Antibody Fv variants against the WSC domain of xylosyltransferase sqv-6

Target, the WSC domain of Caenorhabditis briggsae xylosyltransferase sqv-6: IDQRIGCFLDKKDARVLKEFEYKFPQSNSKSTCRKNCYKAGFLYYGLEFGLECFCGNDVANATEIDSGECRNYKCPGAEDEFCGGFNAVEIFRTD

Starting Fv: VH: QVQLVQSGAEVKKPGASVKVSCKAFGYNFTSYPIHWVRQAPGQGLEWVGWIFRDPDNTNYAQKFQGRVTMTRDTSISTAYMELSRLRSDDTAVYYCARFSPSGIDESIWGQGTMVTVSS VL: DIQMTQSPSSVSASVGDRVTIACRASESVSVVVNWYQQRPGKAPQLLIYAATRLQSGVPSRFSGSGSGTDFTLTINSLQPEDFATYYCQQYNNQTWTFGGGTKLEIK

Modelled complex:
């Protein structure tokens, strides 16, 4: 069960989840991003631009946007899932 | 069907400006950036930049910084690229494109717009 | 800016030949690399994404390999319709850079 936080505006120079970034252009999915962020000890994971996976412990100062903005790119690792949008991160809890 | 349709060919003199349009069909225009790429005759592809949302959300290749302006009109799903202070080496086909980072979602290119800069 | 150096600039080959095209990034781009085919007078078409993944509808004689800085496109058993120009492209960190292109000519 996914513990969704929401869809948030994001920018290359001011990431909401800023502790770590994985790029999974071949395998990104909710499962892939969650597993890696959880194992690395982060509270949240975020999916963006299809291939980007962000990890972090804080969502403070994030601007929430319409959830549809995070459903613009399919996940390369799970074609029935969406992995965020352009400058739009969908954030979930890892646990 | 998803497609990008560009304005027609342009002939310009050195020093002038050109504004190319790119109209989007069949998808939510405001949710994706529009990239611009050019190709001089017999030469390779060269990225110009992208625009996302309004004029303040753009990213231009260094070579074009200061000469290119990208805008859009969301009411008619149209992106624009304006290149100023034209010179003969700006002669090229200019493409707009919507990019997908994975092959699952289709990347779409416009048909191209020939811009000729000559005396 | 990340530069993509592509070689050779042209290849002349026969139907049935194996052709290899190389692309080198000026810094690591992981596997965030595409390959395009462009036929004369047409917009580029995606062949390979994420360095190694075939786009839907692309014949299996095309393959991509590499990661980091060194990437290769291979065409096994060249066909007449493969006469085109090929480009690598990095798309890391919201910027694009194309290689200089390789024109493939069929003898």
């Amino acid at each position: 069960i996914d513990q969704r936080i929401g869809c948030f505006l994001d920018k290359k120079d001011a990431r909401v989840l800023k502790e770590f970034e994985y790029k999974f252009p071949q395998s990104n999915s909710k499962s892939t991003c969650r597993k890696n962020c959880y194992k690395a000890g982060f509270l949240y994971y975020g999916l963006e631009f299809g291939l980007e996976c962000f990890c972090g412990n804080d969502v403070a100062n994030a601007t929430e946007i319409d959830s549809g903005e995070c459903r613009n790119y399919k996940c390369p690792g799970a074609e029935d899932e969406f992995c965020g949008g352009f400058n739009a991160v969908e954030i979930f809890r890892t646990d | 069907q998803v497609q990008l349709v560009q304005s027609g060919a342009e002939v310009k003199k050195p020093g002038a400006s050109v504004k190319v349009s790119c109209k989007a069909f069949g998808y939510n225009f405001t949710s994706y950036p529009i990239h611009w790429v050019r190709q001089a005759p017999g030469q390779g592809l060269e990225w110009v930049g992208w625009i996302f949302r309004d004029p303040d959300n753009t990213n231009y290749a260094q070579k074009f910084q200061g000469r290119v302006t990208m805008t859009r009109d969301t009411s008619i799903s149209t992106a624009y690229m304006e290149l100023s202070r034209l010179r003969s080496d700006d002669t090229a086909v200019y493409y707009c494109a919507r990019f997908s980072p994975s092959g699952i979602d289709e990347s779409i290119w416009g048909q191209g717009t020939m811009v000729t800069v000559s005396s | 800016d990340i530069q993509m150096t592509q070689s050779p600039s042209s290849v002349s080959a026969s139907v049935g030949d194996r052709v290899t095209i190389a692309c080198r990034a000026s810094e690591s781009v992981s596997v965030v690399v595409n390959w395009y085919q462009q036929r004369p007078g047409k917009a580029p078409q995606l062949l390979i994404y994420a360095a190694t993944r075939l786009q839907s509808g692309v014949p299996s004689r095309f393959s991509g390999s590499g990661s980091g800085t060194d990437f290769t496109l291979t065409i096994n058993s060249l066909q007449p319709e493969d006469f085109a120009t090929y480009y690598c492209q990095q798309y890391n960190n919201q910027t694009w850079t194309f290689g200089g292109g390789t024109k493939l000519e069929i003898k």

The site consists mostly of target loops. Phe49, Leu51, Tyr73 and Phe86 offer nonpolar surface, accompanied by Pro25 and polar residues such as Lys12, Gln26, Glu69, Asn72 and Lys74. Numbering runs sequentially along each chain, without an antibody scheme. Binder residues are labelled heavy-chain or light-chain, and their contact partners belong to the target.

None of these antibodies has been made or assayed, so all structures and binding effects are predictions. Each trial is compared with the parent sequence, the best design so far, and its substitutions carry forward only if it improves on that parent.

1. Q: Heavy-chain Tyr32 touches Asn72 and Tyr73, heavy-chain Pro33 and Phe52 rest against Phe86, and light-chain Arg53 hydrogen-bonds to the Gln26 backbone. What follows from heavy-chain Y32S, P33K and F52M with light-chain R53H?

A: The set is predicted to be strongly deleterious. No reliable binding mode emerges. Removing two rings and placing a charge beside Phe86 may undermine nonpolar packing, but no single substitution can be blamed.

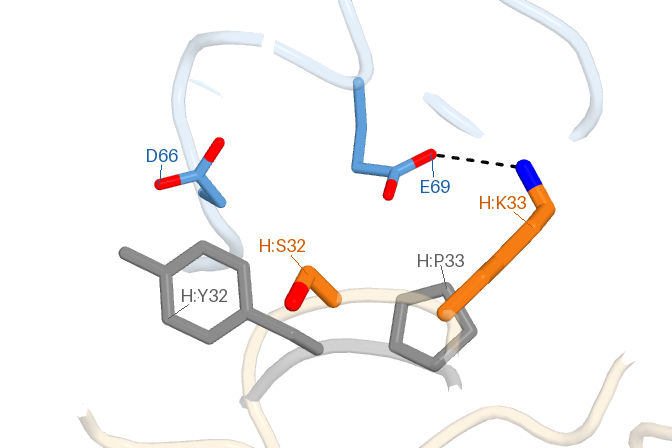
Heavy-chain Y32S and P33K near Asp66 and Glu69, with the parent overlaid on the new pose, old side chains gray, new ones orange and target residues blue. The close-ups each come from a single predicted structure, whose polar contacts are dashed; the text counts only contacts that most of the models share.

2. Q: Heavy-chain Phe52 lies against Phe86. What does adding a hydroxyl through F52Y do?

A: It brings a large predicted loss, and the antibody's placement becomes uncertain. The parent's contacts do not explain why so small a change costs so much.

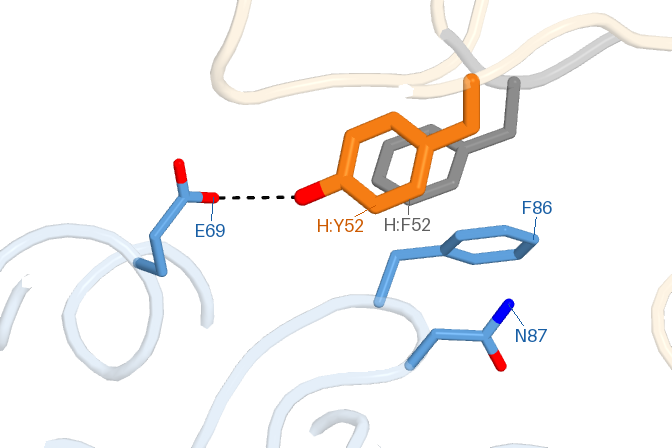
Heavy-chain F52Y with target Glu69, Phe86 and Asn87.

3. Q: What if heavy-chain F52Y, beside Phe86, comes with heavy-chain N57D and light-chain A51D and T95R? Heavy-chain Asn57 grazes Asn87, and neither light-chain position has a steady contact.

A: The combination is predicted to be neutral. Heavy-chain Tyr52 keeps Phe86 and hydrogen-bonds to Glu69, heavy-chain Asp57 forms a salt bridge with Lys11, and some light-chain contacts elsewhere lapse. Tyrosine apparently can fit, depending on the accompanying substitutions.

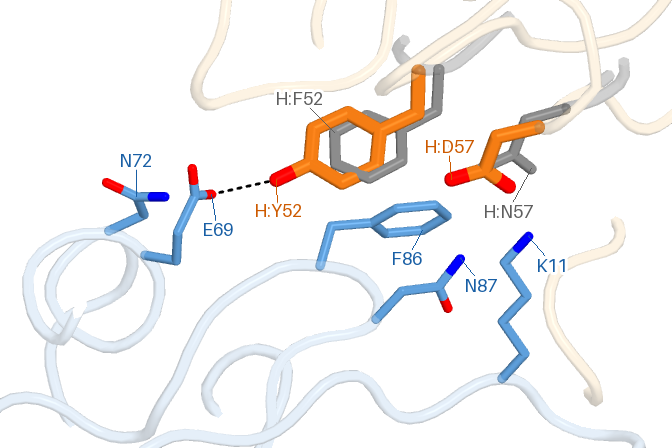
Heavy-chain F52Y and N57D with target Lys11, Glu69, Phe86 and Asn87.

4. Q: How do heavy-chain S102N and G103E fare with light-chain N93G and Q94R? Heavy-chain Ser102 brushes Lys74 and Pro76, while heavy-chain Gly103 has no steady partner. Light-chain Asn93 hydrogen-bonds to Lys12 and Lys23, and light-chain Gln94 meets Phe86 and Asn87.

A: They are expected to reduce affinity sharply. The complex cannot be modelled with confidence. Bringing arginine toward the target's lysines is one of several possible causes.

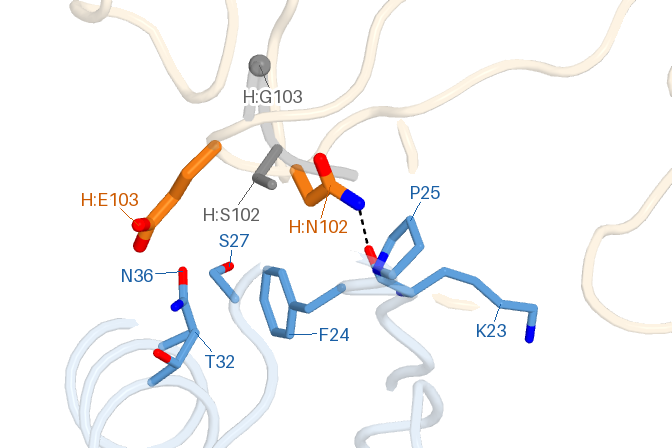
Heavy-chain S102N and G103E near target Lys23, Phe24 and Pro25, with the parent overlaid on the new pose.

5. Q: Heavy-chain Gly103 makes no lasting contact, and light-chain Asn93 engages Lys12 and Lys23. What is the effect of heavy-chain G103T with light-chain N93D?

A: The pair is predicted to be tolerated, without improvement. Heavy-chain Thr103 reaches Tyr73, and light-chain Asp93 touches Lys12 and pairs with Lys23. Heavy-chain Pro101 loses Phe49 and Tyr73, however, so gains and losses may cancel.

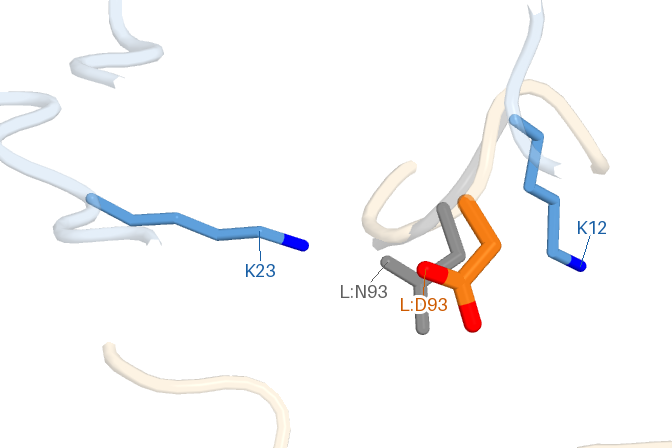
Light-chain N93D with target Lys12 and Lys23.

6. Q: Heavy-chain Asp105 skims Asn72, Tyr73 and Lys74, while light-chain Gln94 touches Phe86 and hydrogen-bonds to Asn87. What happens with heavy-chain D105L and light-chain Q94L?

A: The result is computed to be highly unfavorable, with no dependable pose. Leucine side chains cannot hydrogen-bond, which might matter at either position.

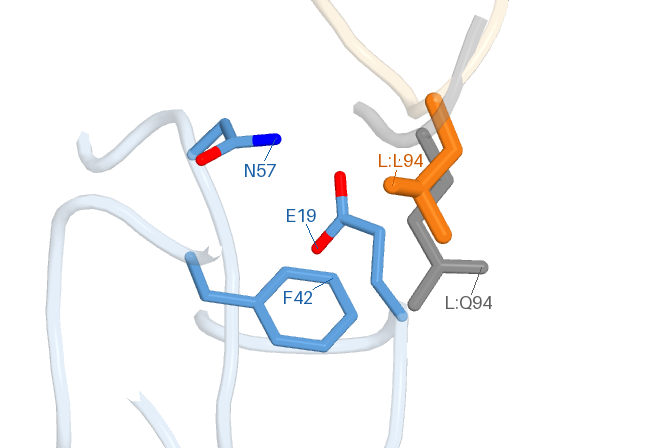
Light-chain Q94L near target Glu19, Phe42 and Asn57, with the parent overlaid on the new pose.

7. Q: Heavy-chain Trp50 sits against Phe86, and light-chain Asn93 bonds to Lys12 and Lys23. What do heavy-chain W50M and light-chain N93K do?

A: They are predicted to be severely damaging, and the binding geometry is unresolved. Losing the broad indole surface or placing lysine among lysines could each contribute.

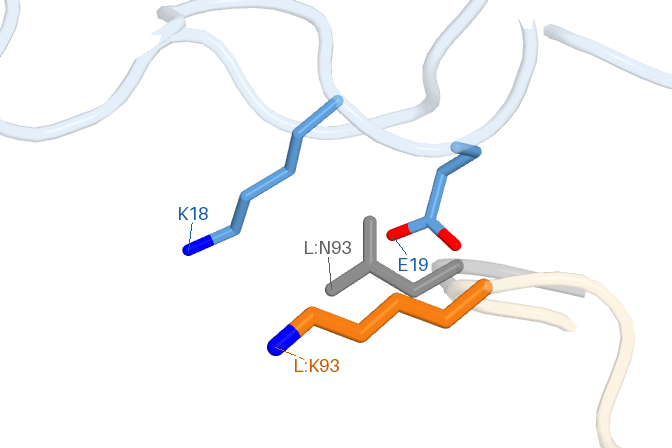
Light-chain N93K near target Lys18 and Glu19, with the parent overlaid on the new pose.

8. Q: Light-chain Gln94 contacts Phe86 and Asn87. How does Q94Y alone fare?

A: It is predicted to be beneficial and enters the parent sequence. Light-chain Tyr94 lies against Lys12, Phe49 and Glu52 and hydrogen-bonds to Arg15 and Glu52. Tyrosine probably suits this mixed patch because its ring covers nonpolar surface while its hydroxyl reaches charged groups.

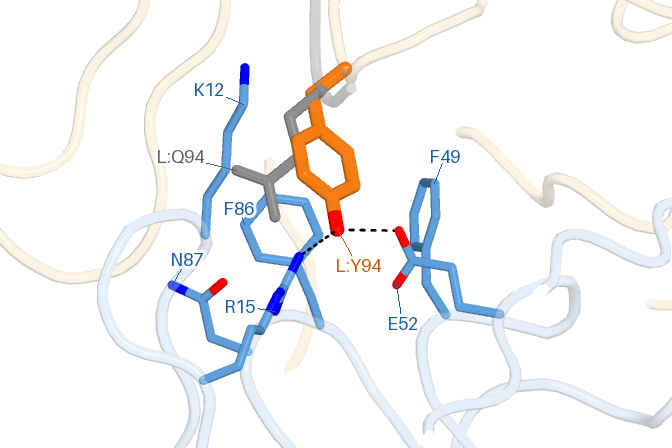
Light-chain Q94Y with target Lys12, Arg15, Phe49, Glu52, Phe86 and Asn87.

9. Q: Heavy-chain Ser102 now rests on Pro76. What does S102M do?

A: Affinity is expected to fall steeply. No trustworthy pose is available, but methionine may be too long for the space beside this CDR-H3 position.

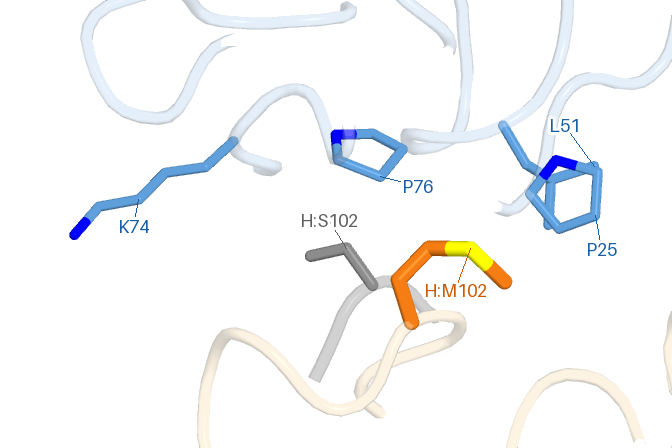
Heavy-chain S102M with target Pro25, Leu51, Lys74 and Pro76.

10. Q: Heavy-chain Ser31 lightly contacts Glu69, Asn72 and Phe86, and heavy-chain Trp50 leans on Phe86. What comes of heavy-chain S31L and W50N?

A: A large predicted loss follows, with no settled binding mode. As in trial 7, the tryptophan is removed, which suggests its ring matters, although neither trial isolates it.

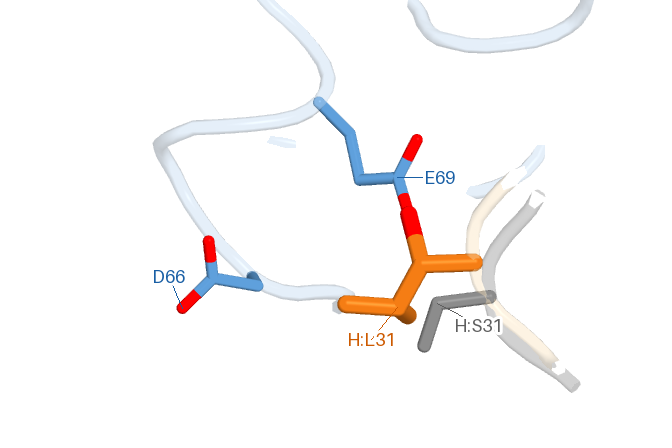
Heavy-chain S31L near target Asp66 and Glu69, with the parent overlaid on the new pose.

11. Q: Heavy-chain Phe52 touches Phe86 and Asn87, heavy-chain Asp105 bonds to the Lys74 backbone, light-chain Ala51 lacks a partner, and light-chain Tyr94 occupies the patch around Glu52. What about heavy-chain F52Y and D105A with light-chain A51N and Y94G?

A: Together they are predicted to be neutral. Of the new residues, only heavy-chain Tyr52 holds steady contacts, with Glu69 and Phe86. The pose shifts, bringing heavy-chain Asn59 onto Lys12 and heavy-chain Ser102 onto Pro25, which may compensate for the losses.

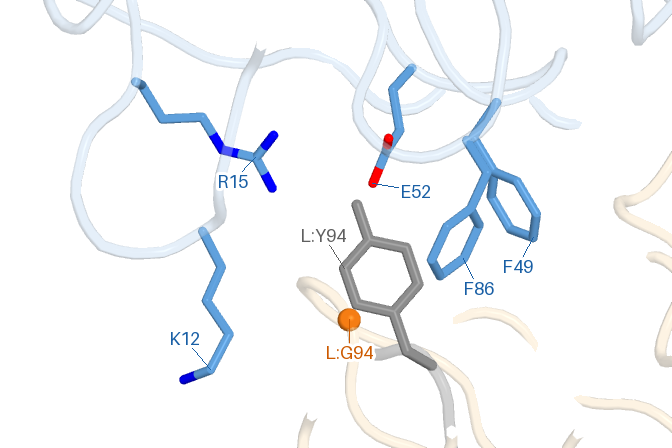
Light-chain Y94G with target Lys12, Arg15, Phe49, Glu52 and Phe86.

12. Q: Heavy-chain Pro33 abuts Phe86. What is the effect of P33V?

A: It is predicted to be strongly deleterious, leaving the pose in doubt. Valine is also small and nonpolar, so proline's ring shape or backbone restraint is probably what counts.

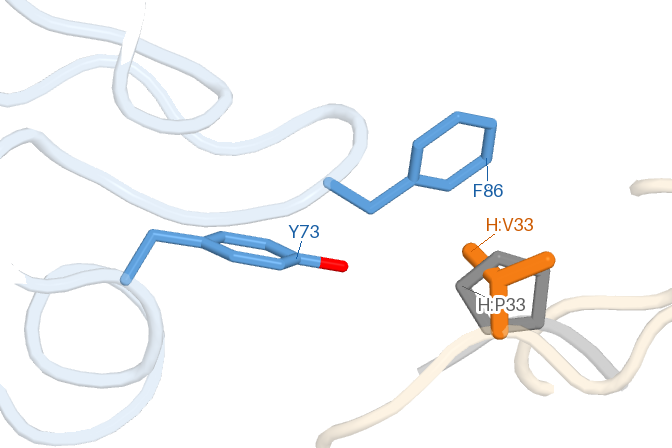
Heavy-chain P33V with target Tyr73 and Phe86.

13. Q: Light-chain Asn93 hydrogen-bonds to Lys23, and light-chain Tyr94 to Arg15 and Glu52. How do light-chain N93D and Y94Q fare?

A: They are expected to reduce affinity. Light-chain Asp93 forms a salt bridge with Lys23 but approaches the like-charged Glu21. Light-chain Gln94 touches Phe49 and Phe86 without the tyrosine's hydrogen bonds, and trial 8 makes this reversal the likelier cause.

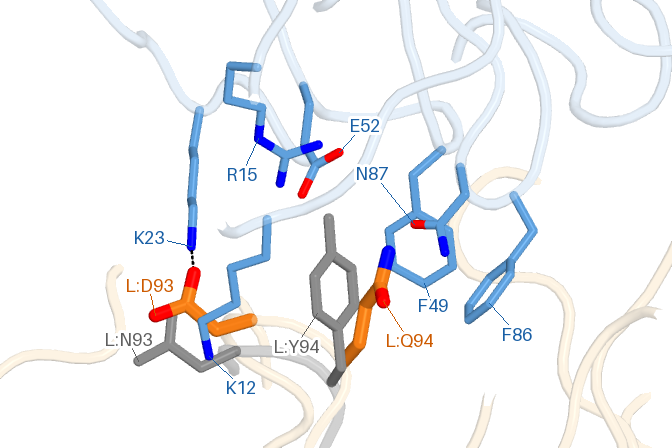
Light-chain N93D and Y94Q with target Lys12, Arg15, Lys23, Phe49, Glu52 and Phe86.

14. Q: Heavy-chain Ser102 touches Pro76, and light-chain Arg53 lies along Gln26, bonding to its backbone. What follows from heavy-chain S102T and light-chain R53K?

A: The pair is computed to be favorable, and both carry forward. Heavy-chain Thr102 contacts Gly50 as well as Pro76, while light-chain Lys53 stays against Gln26 without the hydrogen bond. Threonine's extra methyl may fill a space too small for methionine, though its effect is not isolated.

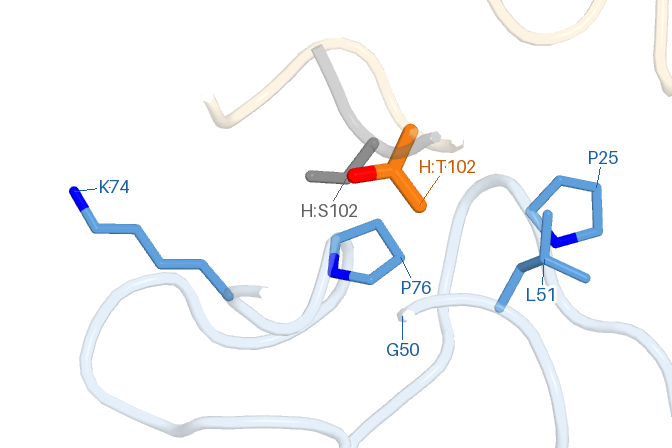
Heavy-chain S102T with target Pro25, Gly50, Leu51, Lys74 and Pro76.

15. Q: Heavy-chain Ser31 now hydrogen-bonds to Glu69, and light-chain Tyr94 engages Lys12, Arg15, Phe49 and Glu52. What do heavy-chain S31A and light-chain Y94G do?

A: They are predicted to be severely damaging. Heavy-chain Ala31 touches Asn72 but loses the Glu69 bond, and light-chain Gly94 has no steady contact. Both losses may count, and the compensating contacts proposed for the same glycine in trial 11 are not gained here.

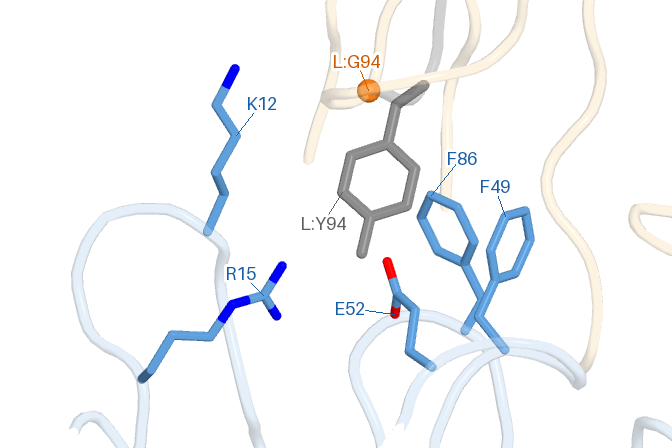
Light-chain Y94G with target Lys12, Arg15, Phe49, Glu52 and Phe86.

16. Q: Heavy-chain Pro101 nestles against Phe49 and Tyr73. What happens with P101M?

A: The substitution is computed to be highly unfavorable, and no convincing complex results. A compact, rigid proline may fit these rings and shape the loop in a way flexible methionine cannot.

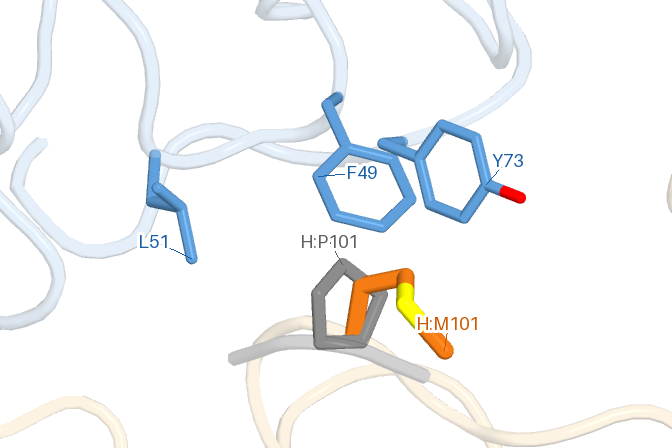
Heavy-chain P101M with target Phe49, Leu51 and Tyr73.

17. Q: Heavy-chain Phe99 now grazes Tyr73, and light-chain Thr52 hydrogen-bonds to Gln26. How do heavy-chain F99L and light-chain T52N fare?

A: They give a predicted gain and join the parent sequence. Light-chain Asn52 keeps the Gln26 bond, while heavy-chain Leu99 has no steady target contact. The benefit may be indirect, since light-chain Trp96 now meets Phe49, heavy-chain Phe52 meets Asn87 and heavy-chain Asp105 meets Tyr73.

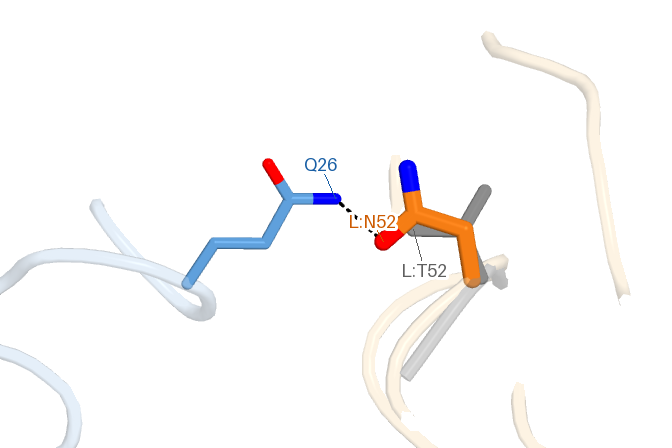
Light-chain T52N with target Gln26.

18. Q: Heavy-chain Thr30 and Ser107 lack steady partners, light-chain Val31 touches Pro25, and light-chain Asn93 now brushes Lys12 and Lys23. What comes of heavy-chain T30N and S107E with light-chain V31S and N93D?

A: The set is expected to enhance affinity and is kept. Light-chain Asp93 forms a salt bridge with Lys12, light-chain Ser31 skims Gln26, and light-chain Val32 takes over Pro25. Neither heavy-chain substitution engages the target. The charge pair plausibly helps, but N93D comes with no net gain in trials 5 and 13, so context seems to matter.

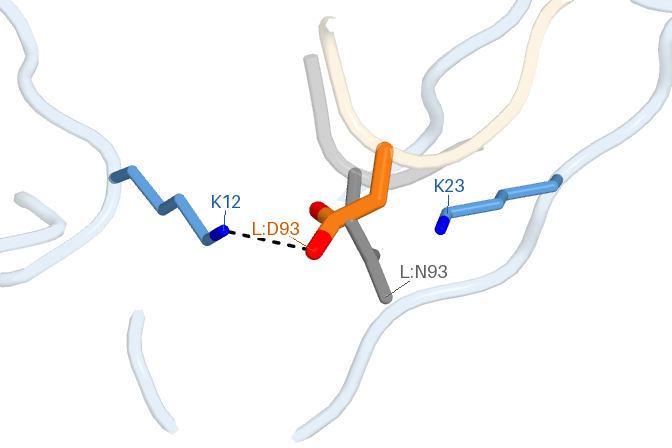
Light-chain N93D with target Lys12 and Lys23.

19. Q: Heavy-chain Asn28 just reaches Glu69, and light-chain Ala50 touches Gln26 and bonds to it through its own backbone. What do heavy-chain N28H and light-chain A50S do?

A: They are predicted to be neutral and are not kept. Heavy-chain His28 remains marginal, and light-chain Ser50 adds a hydrogen bond to Gln26. Heavy-chain Thr102 loses Pro76, perhaps offsetting that addition.

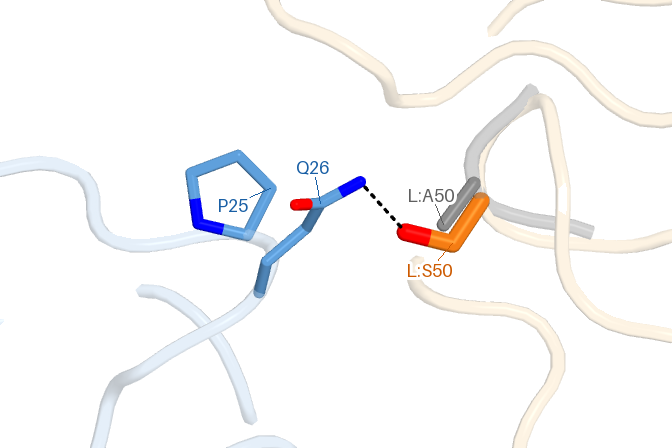
Light-chain A50S with target Pro25 and Gln26.

The best design overall comes from trial 18 and shows a large predicted gain over the start. It carries heavy-chain T30N, F99L, S102T and S107E, and light-chain V31S, T52N, R53K, N93D and Q94Y.

Final Fv: VH: QVQLVQSGAEVKKPGASVKVSCKAFGYNFNSYPIHWVRQAPGQGLEWVGWIFRDPDNTNYAQKFQGRVTMTRDTSISTAYMELSRLRSDDTAVYYCARLSPTGIDEEIWGQGTMVTVSS VL: DIQMTQSPSSVSASVGDRVTIACRASESVSSVVNWYQQRPGKAPQLLIYAANKLQSGVPSRFSGSGSGTDFTLTINSLQPEDFATYYCQQYNDYTWTFGGGTKLEIK

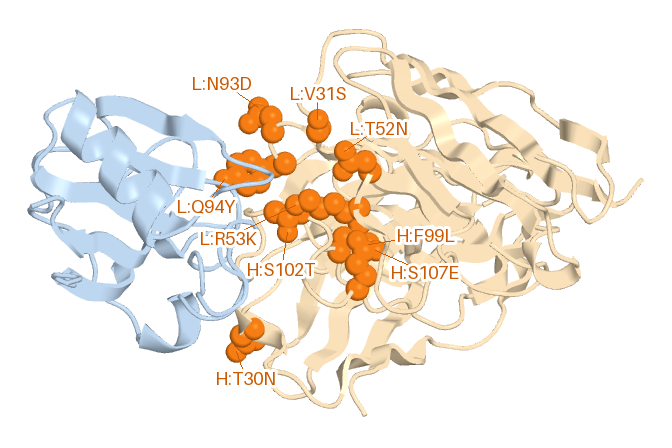
The whole final complex, with the target pale blue, the binder pale orange and side chains that differ from the start as orange spheres.

The predictions favor rings against the target's aromatic residues: heavy-chain Pro33, Trp50 and Phe52 around Phe86, heavy-chain Tyr32 and Pro101 at Tyr73, and light-chain Tyr91, Tyr94 and Trp96 at Phe49. Light-chain Tyr94, which also hydrogen-bonds to Arg15 and Glu52, provides the only predicted gain traced to a single substitution.

Around this core they favor a small side chain such as threonine at heavy-chain position 102, together with matched polar partners. In the final model, heavy-chain Ser31 and Arg53 engage Glu69, and light-chain Asp93 pairs with Lys12, although their individual contributions are not established.

The predictions argue against replacing heavy-chain Pro33 or Pro101, placing a long side chain at heavy-chain position 102, or making heavy-chain F52Y alone. They also disfavor giving up light-chain Tyr94 without compensating contacts and, less certainly, removing heavy-chain Trp50 or adding positive charge at light-chain positions 93 and 94.